The target was human nuclear RNA export factor 3 (NTF2 domain), with the sequence: LVLQFLQQYYLIYDSGDRQGLLSAYHDEACFSLSIPFNPEDSAPSSFCKFFKDSRNIKILKDPYLRGELLKHTKLDIVDSLSALPKTQHDLSSFLVDMWYQTEWMLCFSVNGVFKEVEGQSQGSVLAFTRTFIATPGSSSSLCIVNDKLFV

The starting design was an 88-residue minibinder: MLSIQVPLSQKELIEIAYKMAEKFAGGRFKSESYLKDGSFLLVFSYRGEEAEIQVKGSIISADVENDEIEKEIMRETLKEVLRKIRAR

Backbone model:
Amino acid sequence: LVLQFLQQYYLIYDSGDRQGLLSAYHDEACFSLSIPFNPEDSAPSSFCKFFKDSRNIKILKDPYLRGELLKHTKLDIVDSLSALPKTQHDLSSFLVDMWYQTEWMLCFSVNGVFKEVEGQSQGSVLAFTRTFIATPGSSSSLCIVNDKLFV
Amino acid sequence: MLSIQVPLSQKELIEIAYKMAEKFAGGRFKSESYLKDGSFLLVFSYRGEEAEIQVKGSIISADVENDEIEKEIMRETLKEVLRKIRAR
Repeated sequence: LVLQFLQQYYLIYDSGDRQGLLSAYHDEACFSLSIPFNPEDSAPSSFCKFFKDSRNIKILKDPYLRGELLKHTKLDIVDSLSALPKTQHDLSSFLVDMWYQTEWMLCFSVNGVFKEVEGQSQGSVLAFTRTFIATPGSSSSLCIVNDKLFV
Repeated sequence: MLSIQVPLSQKELIEIAYKMAEKFAGGRFKSESYLKDGSFLLVFSYRGEEAEIQVKGSIISADVENDEIEKEIMRETLKEVLRKIRAR
């Protein structure tokens, strides 16, 4: 179920048109982005310009400002995802950790890699961690209620 | 931050936030406050990490730098959410 969800999710995510992800998110879902601040990380990345959107607790100490960076509603989430760099995920690299599961809720994290596919950093491989909290939908689908991306 | 909207009131979620401080920090918290937007914020220490729990309306969040601690706190939070829902 989760692996099938990830395959379908990233097919759309990597397609270059992320608007198809609207149906994957609950209307009131939450999304957060974290980019580690490490000056020793010399790898070129299109994600560097999104540092201002990062909710890294070490850097952004004001809890009110951190709350304002949280994307809430599926429209805001998909708009935010559409602004992020284009990617090609390597699904064979994915390691899934199911850290809480009930009949109403699946909480799982994915560790993996993706390739940037445009811009000056085209071809760069980045590691990511993504945590989903999702509810089962009809016909073996999942509806995302929380999405945390750590790049 | 891990956040979830659940069918519970802000009062019920604030009660859950205090239960998390009891469970993870022995009932000792660093601060309790309301933010500009009316969100409730509870801050406590657990295993050397500062943990924040926010409640805004029907949304409860855990925000901890250490990812594994954040998941641990959210898991226990979700258990309490389900207990309150089932008690109705």

All structures and changes in binding were predicted by computation, and none was checked by measurement.

The first mutant of the binder was Ser3Ile/Arg75Tyr. Ser3, in strand 1, touched target Cys30 and made a backbone hydrogen bond to Asn146; Arg75, in helix 2, lay against target Trp99 and Tyr100 and hydrogen-bonded to the Trp99 backbone. Against the parent (the best design so far), the pair was predicted to give a poorer binder. Ile3 kept the serine's contacts, while Tyr75 still met the aromatic residues but lost the hydrogen bond, a possible cause of the decline.

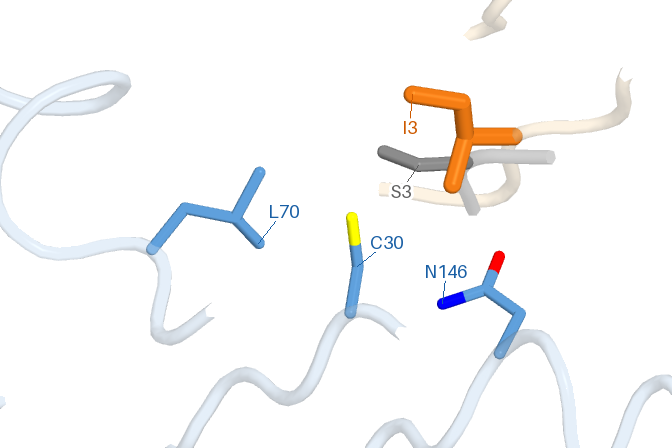
Ser3Ile near target Cys30, Leu70 and Asn146, with the old side chain gray, the new one orange and target residues blue. The close-ups each come from a single predicted structure, whose polar contacts are dashed; the discussion ignores those that don't recur across predictions.

Asp67Glu/Lys71Thr altered helix 2, where Asp67 formed a salt bridge with target Lys148, and Lys71 paired with target Asp97, touched Trp99 and hydrogen-bonded to Ser109. The modelled complex was about as tight as the parent's. Glu67 instead met target Phe150, and Thr71 retained only Trp99, suggesting that the salt bridges were dispensable or their loss was offset elsewhere.

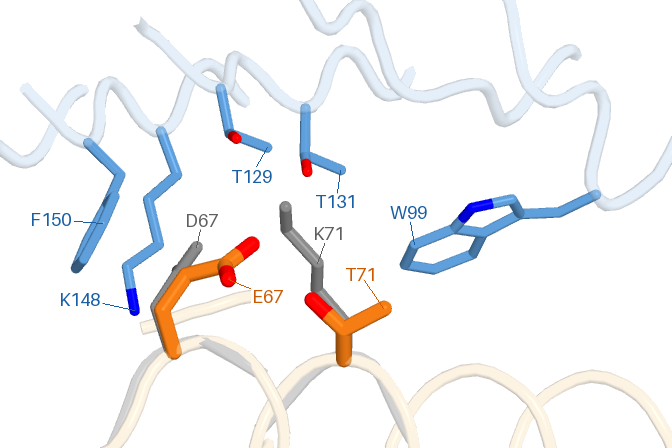
Asp67Glu/Lys71Thr near target Trp99, Lys148 and Phe150, with the old binder overlaid on the new pose.

Gln5Glu/Met74Phe replaced a strand 1 residue touching target Glu28 and a helix 2 residue touching target Trp99. All told, the mutant was expected to bind much as before. Glu5 had no stable partner, and Phe74 exchanged Trp99 for target Ile133, so the ring appeared merely to relocate a hydrophobic contact.

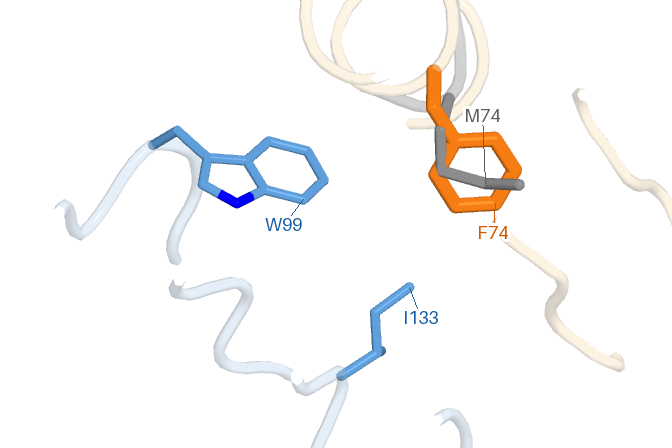
Met74Phe with target Trp99 and Ile133.

Glu70Tyr/Lys71Arg changed neighbours in helix 2 that formed salt bridges with target Lys148 and Asp97, respectively. Predicted binding probably deteriorated. Tyr70 rested against target Thr131 and Lys148 without the charge pairing, and Arg71 kept Asp97 and Trp99 but lost the hydrogen bond to Ser109. Binder Leu2 also left target Trp99, Thr131 and Lys148, which may have added to the cost.

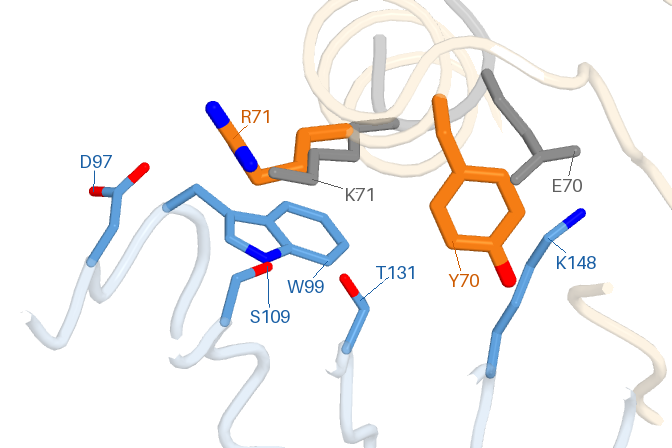
Glu70Tyr/Lys71Arg with target Asp97, Trp99, Ser109, Thr131 and Lys148.

Leu78Phe enlarged a helix 2 side chain lying against target Tyr100 and Met105. Mutant and parent were computed to bind about equally. Phe78 additionally reached target Cys107 and Ile133; the site seemed to have room for a ring without rewarding it.

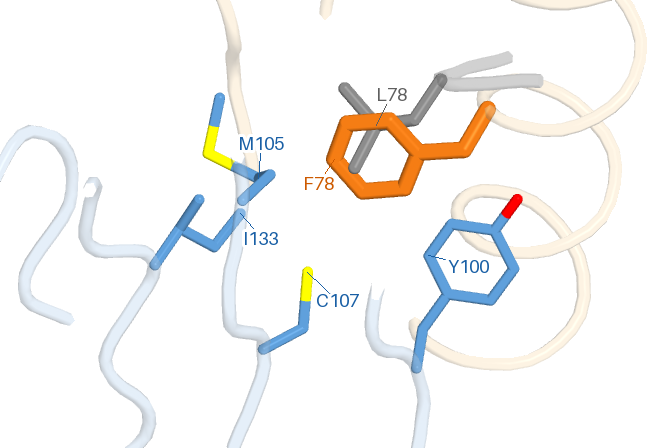
Leu78Phe among target Tyr100, Met105, Cys107 and Ile133.

Ser3Val/Lys79Trp changed the serine beside target Cys30 and Asn146 and a helix 2 lysine resting on target Tyr100. The changes were predicted to yield a better binder, and this mutant became the parent. Both new residues kept the old partners, and binder Ile4 and Val6 gained target Ile133 and Trp104, respectively. An indole offers tyrosine a broader surface than lysine does, and valine suits a strand, so either change could have helped.

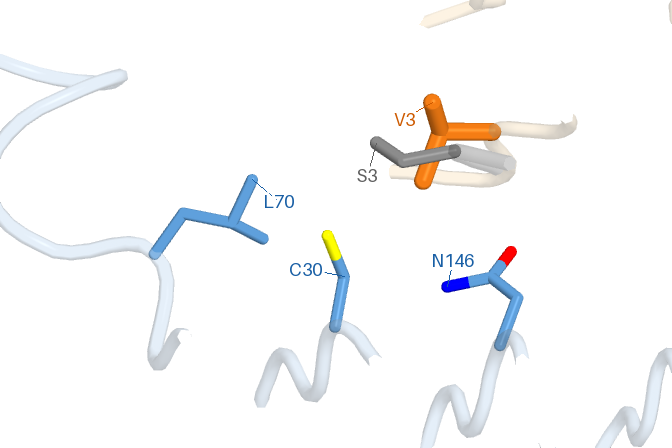
Ser3Val with target Cys30, Leu70 and Asn146.

Val3Leu/Asp67Ser came next. Val3 contacted target Cys30 and Asn146, while Asp67 paired with target Lys148 and now also touched Phe150. The modelled complex was less tight than the parent's. Leu3 preserved the valine's contacts, and Ser67 kept Phe150 without the salt bridge. Losing that bridge had been tolerated earlier, so serine's small size or a poorer fit of leucine seemed the likelier cause.

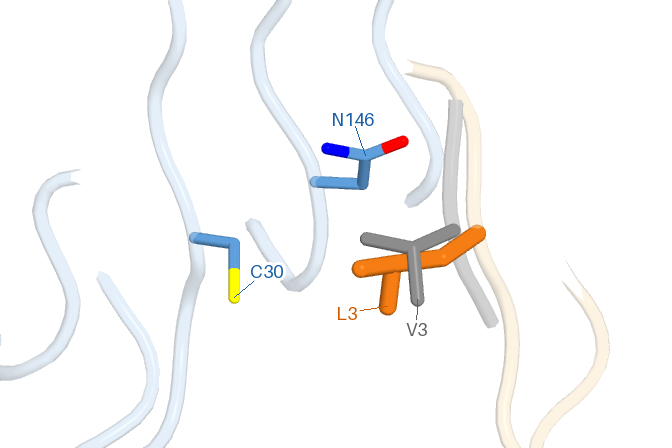
Val3Leu beside target Cys30 and Asn146.

Arg75Ser/Leu78Phe altered the middle of helix 2. In this parent, Arg75 paired with target Asp97 and lay against Trp99 and Tyr100, while Leu78 touched target Trp99, Tyr100 and Cys107. Overall, the mutant was expected to bind far more weakly. It could not be placed reliably on the target, leaving its contacts unknown. Because Leu78Phe alone had been neutral in the earlier parent, suspicion fell mainly on shortening Arg75.

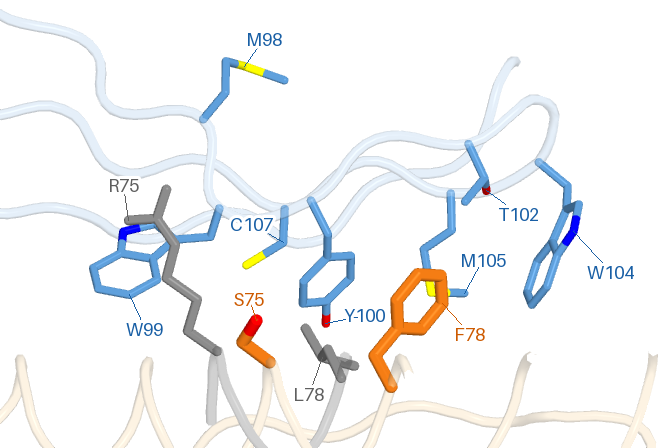
Arg75Ser/Leu78Phe with target Trp99, Tyr100, Met105 and Cys107.

Leu2Trp/Arg75Lys changed the same arginine together with a strand 1 leucine seated against target Trp99, Thr131 and Lys148. Computed binding deteriorated sharply. Trp2 left that site and only grazed target Ser32; Lys75 stayed against Trp99 and Tyr100 but no longer paired with Asp97. The indole may have been too bulky, lysine an inadequate substitute for arginine, or both.

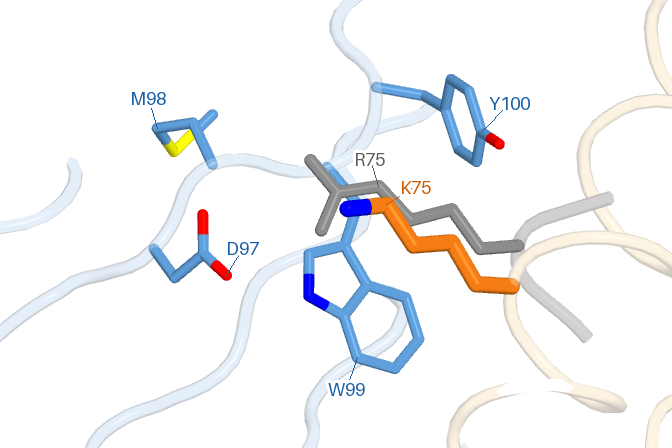
Arg75Lys with target Asp97, Trp99 and Tyr100.

Asp63Tyr/Asp67Thr replaced a strand 5 aspartate paired with target Arg55 and Arg66, and the helix 2 aspartate paired with target Lys148. In the prediction, mutant and parent bound about equally. Tyr63 lay against target Ile57 and Arg66, and Thr67 hydrogen-bonded to Lys148 while touching Phe150. These contacts plausibly compensated for the lost salt bridges.

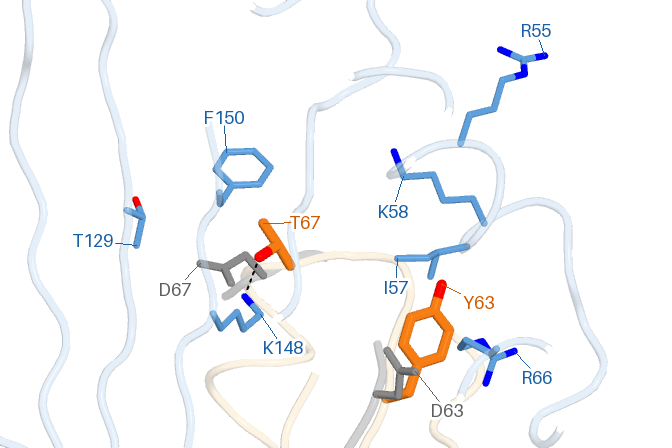
Asp63Tyr/Asp67Thr with target Arg55, Ile57, Arg66, Lys148 and Phe150.

Arg75Met changed only the arginine that engaged target Asp97, Trp99 and Tyr100. Relative to the parent, the predicted result was probably a poorer binder. Met75 maintained contact with the aromatic residues but lost the salt bridge and a backbone hydrogen bond to Tyr100. Together with the tyrosine, serine and lysine mutants, this suggested that arginine's long reach and flat, charged tip suited the site better than nonpolar bulk or charge alone.

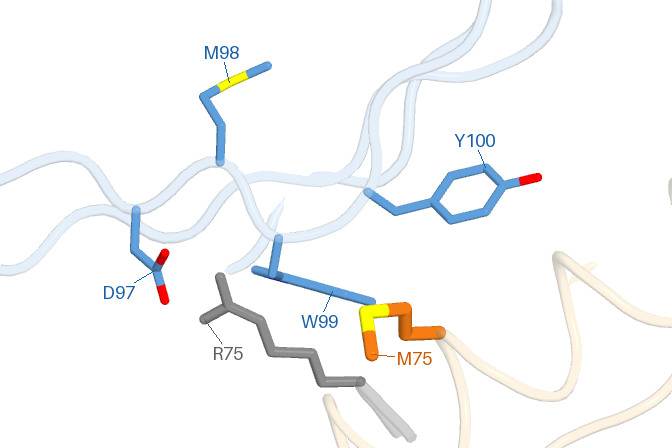
Arg75Met with target Asp97, Trp99 and Tyr100.

Leu82Glu introduced a charge late in helix 2, where leucine touched target Tyr100, Thr102 and Met105. The complex was modelled to be about as tight as the parent's. Glu82 hydrogen-bonded to Tyr100 but sat near the negative target Glu103, so the new bond may have balanced repulsion and lost nonpolar contact.

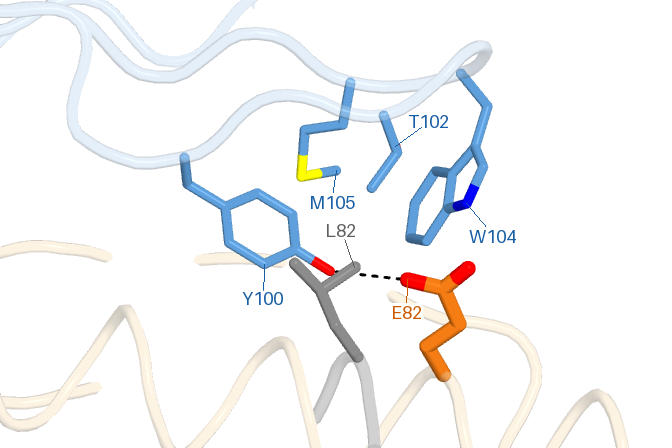
Leu82Glu with target Tyr100, Thr102, Trp104 and Met105.

Val6Phe/Leu82Trp enlarged that same leucine and a loop valine touching target Trp104. On balance, the mutant was expected to bind more weakly. Both new rings met Trp104, and position 82 gave up target Tyr100, Thr102 and Met105. Since glutamate had been tolerated there, crowding around Trp104 was a more plausible explanation than removal of the leucine itself.

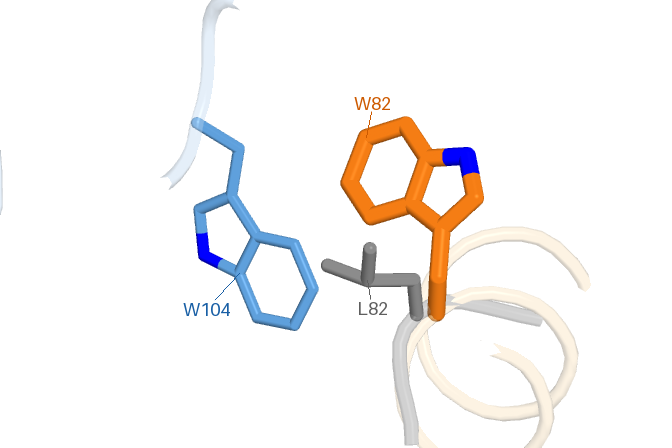
Leu82Trp beside target Trp104, with the old binder overlaid on the new pose.

Val3Ser/Asp67Leu restored the serine beside target Cys30 and Asn146 and replaced the aspartate contacting target Lys148 and Phe150. Predicted binding improved slightly, and the mutant became the parent, retaining Trp79. Ser3 kept the backbone hydrogen bond to Asn146, while Leu67 settled against target Thr129 and Phe150. Leucine may have covered this patch better than the polar residues tried there, although its effect was not isolated. Binder Arg75 lost its pairing with target Asp97, implying that this bridge alone did not explain the preference for arginine.

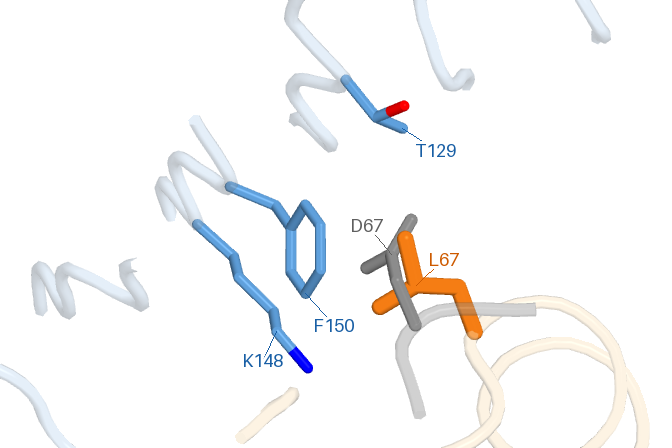
Asp67Leu with target Thr129, Lys148 and Phe150.

Leu78Val/Trp79Tyr shrank adjacent helix 2 residues: Leu78 touched target Tyr100 and Trp104, and Trp79 touched target Tyr100 and Thr102. Compared with the parent, the mutant was computed to bind far more weakly. Val78 contacted Tyr100 and Met105, whereas Tyr79 scarcely reached Tyr100. The smaller side chains probably covered this aromatic surface less well, and valine is also less favorable in a helix.

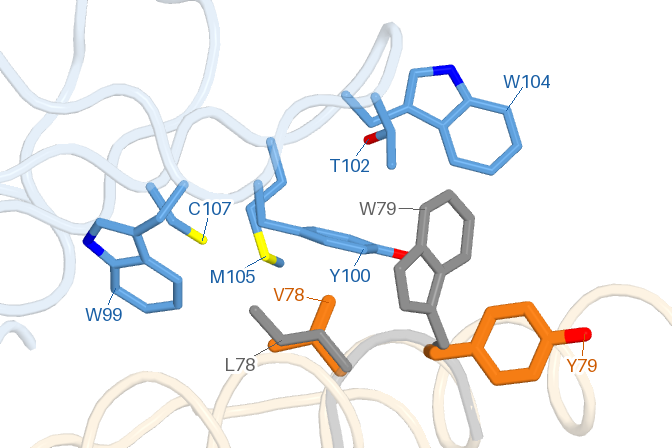
Leu78Val/Trp79Tyr with target Tyr100, Thr102, Trp104 and Met105.

Leu82Glu was then made in the current parent, where Leu82 touched target Trp104. The change was predicted to leave binding essentially unaltered. Glu82 made only glancing contact with target Tyr100, again suggesting that the interface depended little on this leucine.

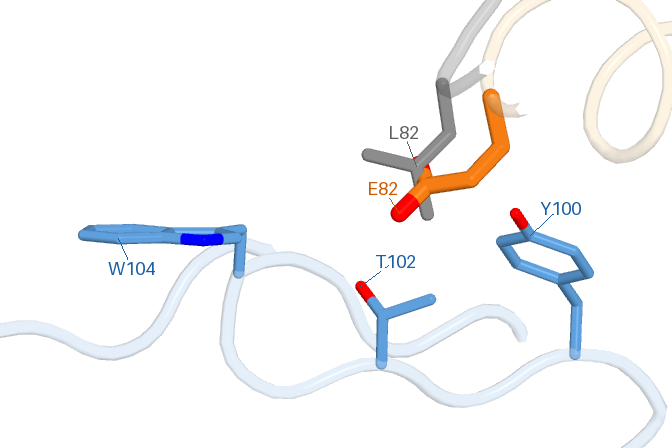
Leu82Glu with target Tyr100, Thr102 and Trp104.

Leu35Met/Val81Ile changed a strand 2 leucine that brushed target Pro63 and Tyr64 and a helix 2 valine against target Trp104. The modelled complex was about as tight as the parent's. Met35 met Pro63 and Tyr64 more fully, and Ile81 stayed on Trp104, consistent with both sites accepting similar hydrophobic residues.

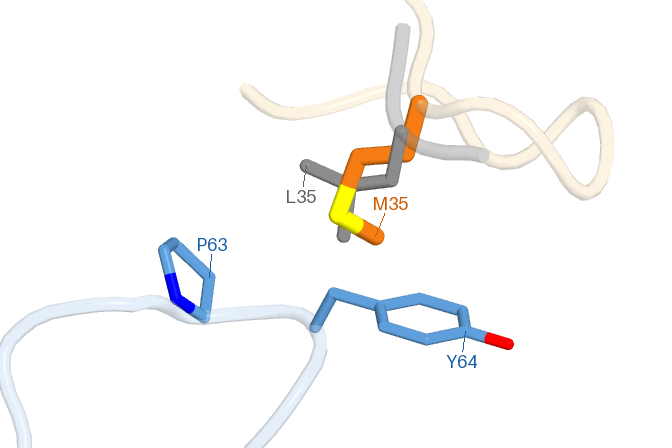
Leu35Met beside target Pro63 and Tyr64.

Ser3Ile/Glu52Trp replaced the serine bonded through the backbone to target Asn146 and a strand 4 glutamate paired with target Arg66. All told, the mutant was expected to bind far more weakly. Ile3 kept the backbone bond and touched target Leu70; Trp52 spread across target Ile57, Lys61, Pro63 and Arg66. Trading a salt bridge for bulk in this basic patch was a likely cause, although Ser3Ile had also appeared in an earlier unfavorable mutant.

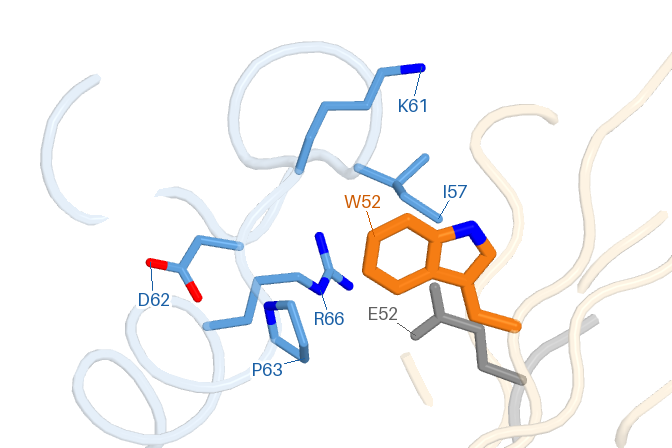
Glu52Trp with target Ile57, Lys61, Pro63 and Arg66.

Asp63Glu lengthened the strand 5 residue paired with target Arg55 and Arg66. Predicted binding improved, and the change was kept. Glu63 preserved the salt bridges and also touched target Ile57, which binder Glu65 relinquished. The extra methylene probably let the carboxylate reach the arginines more comfortably while offering nonpolar surface to the isoleucine.

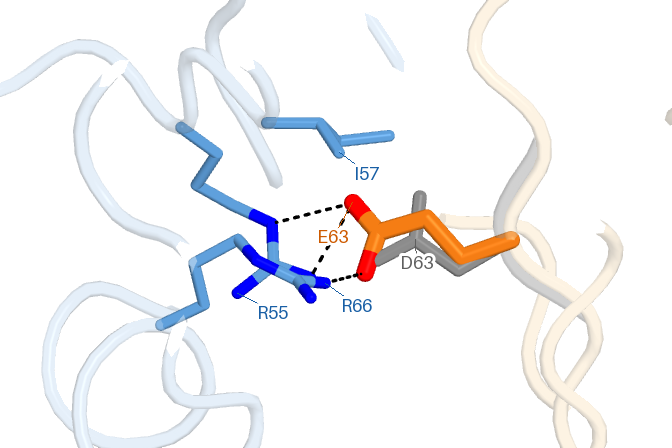
Asp63Glu with target Arg55, Ile57 and Arg66.

The best design overall carried Asp63Glu/Asp67Leu/Lys79Trp and was predicted to bind far better than the start, with a confidently modelled interface. Its sequence was: MLSIQVPLSQKELIEIAYKMAEKFAGGRFKSESYLKDGSFLLVFSYRGEEAEIQVKGSIISAEVENLEIEKEIMRETLWEVLRKIRAR

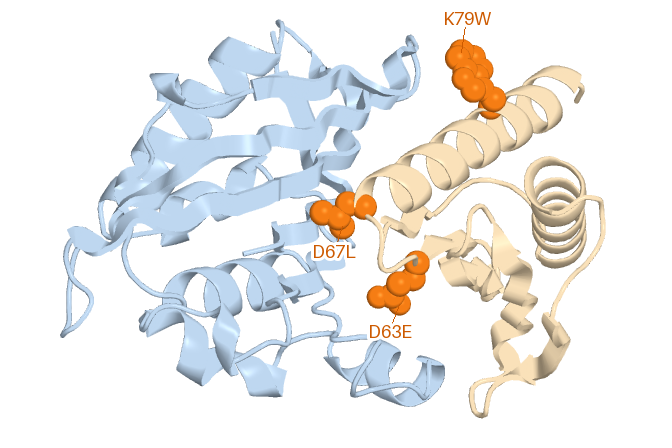
The final complex, with the target pale blue, the binder pale orange and the side chains of Asp63Glu/Asp67Leu/Lys79Trp as orange spheres.

The predictions favored a binder that covered the target's exposed strands and adjoining loop with helix 2 and strand 1. In the helix, this meant arginine at 75 against target Trp99, leucine at 78 and tryptophan at 79 around target Tyr100, and leucine at 67 against target Thr129 and Phe150. In the strand, Leu2 sat among target Trp99, Thr131, Ile133 and Lys148, and position 3 held a backbone hydrogen bond to target Asn146. Most of these preferences were inferred from paired changes. The target's basic patch at Arg55 and Arg66 was best matched by binder glutamates at 52 and 63, the latter supported by a single change.

Binder positions 35, 74 and 81 tolerated other hydrophobic residues, 78 accepted phenylalanine, and 82 accepted glutamate. The predictions disfavored mutants that replaced Arg75, shrank 78 and 79 together, placed tryptophan at 2 or 52, or put large rings at both 6 and 82.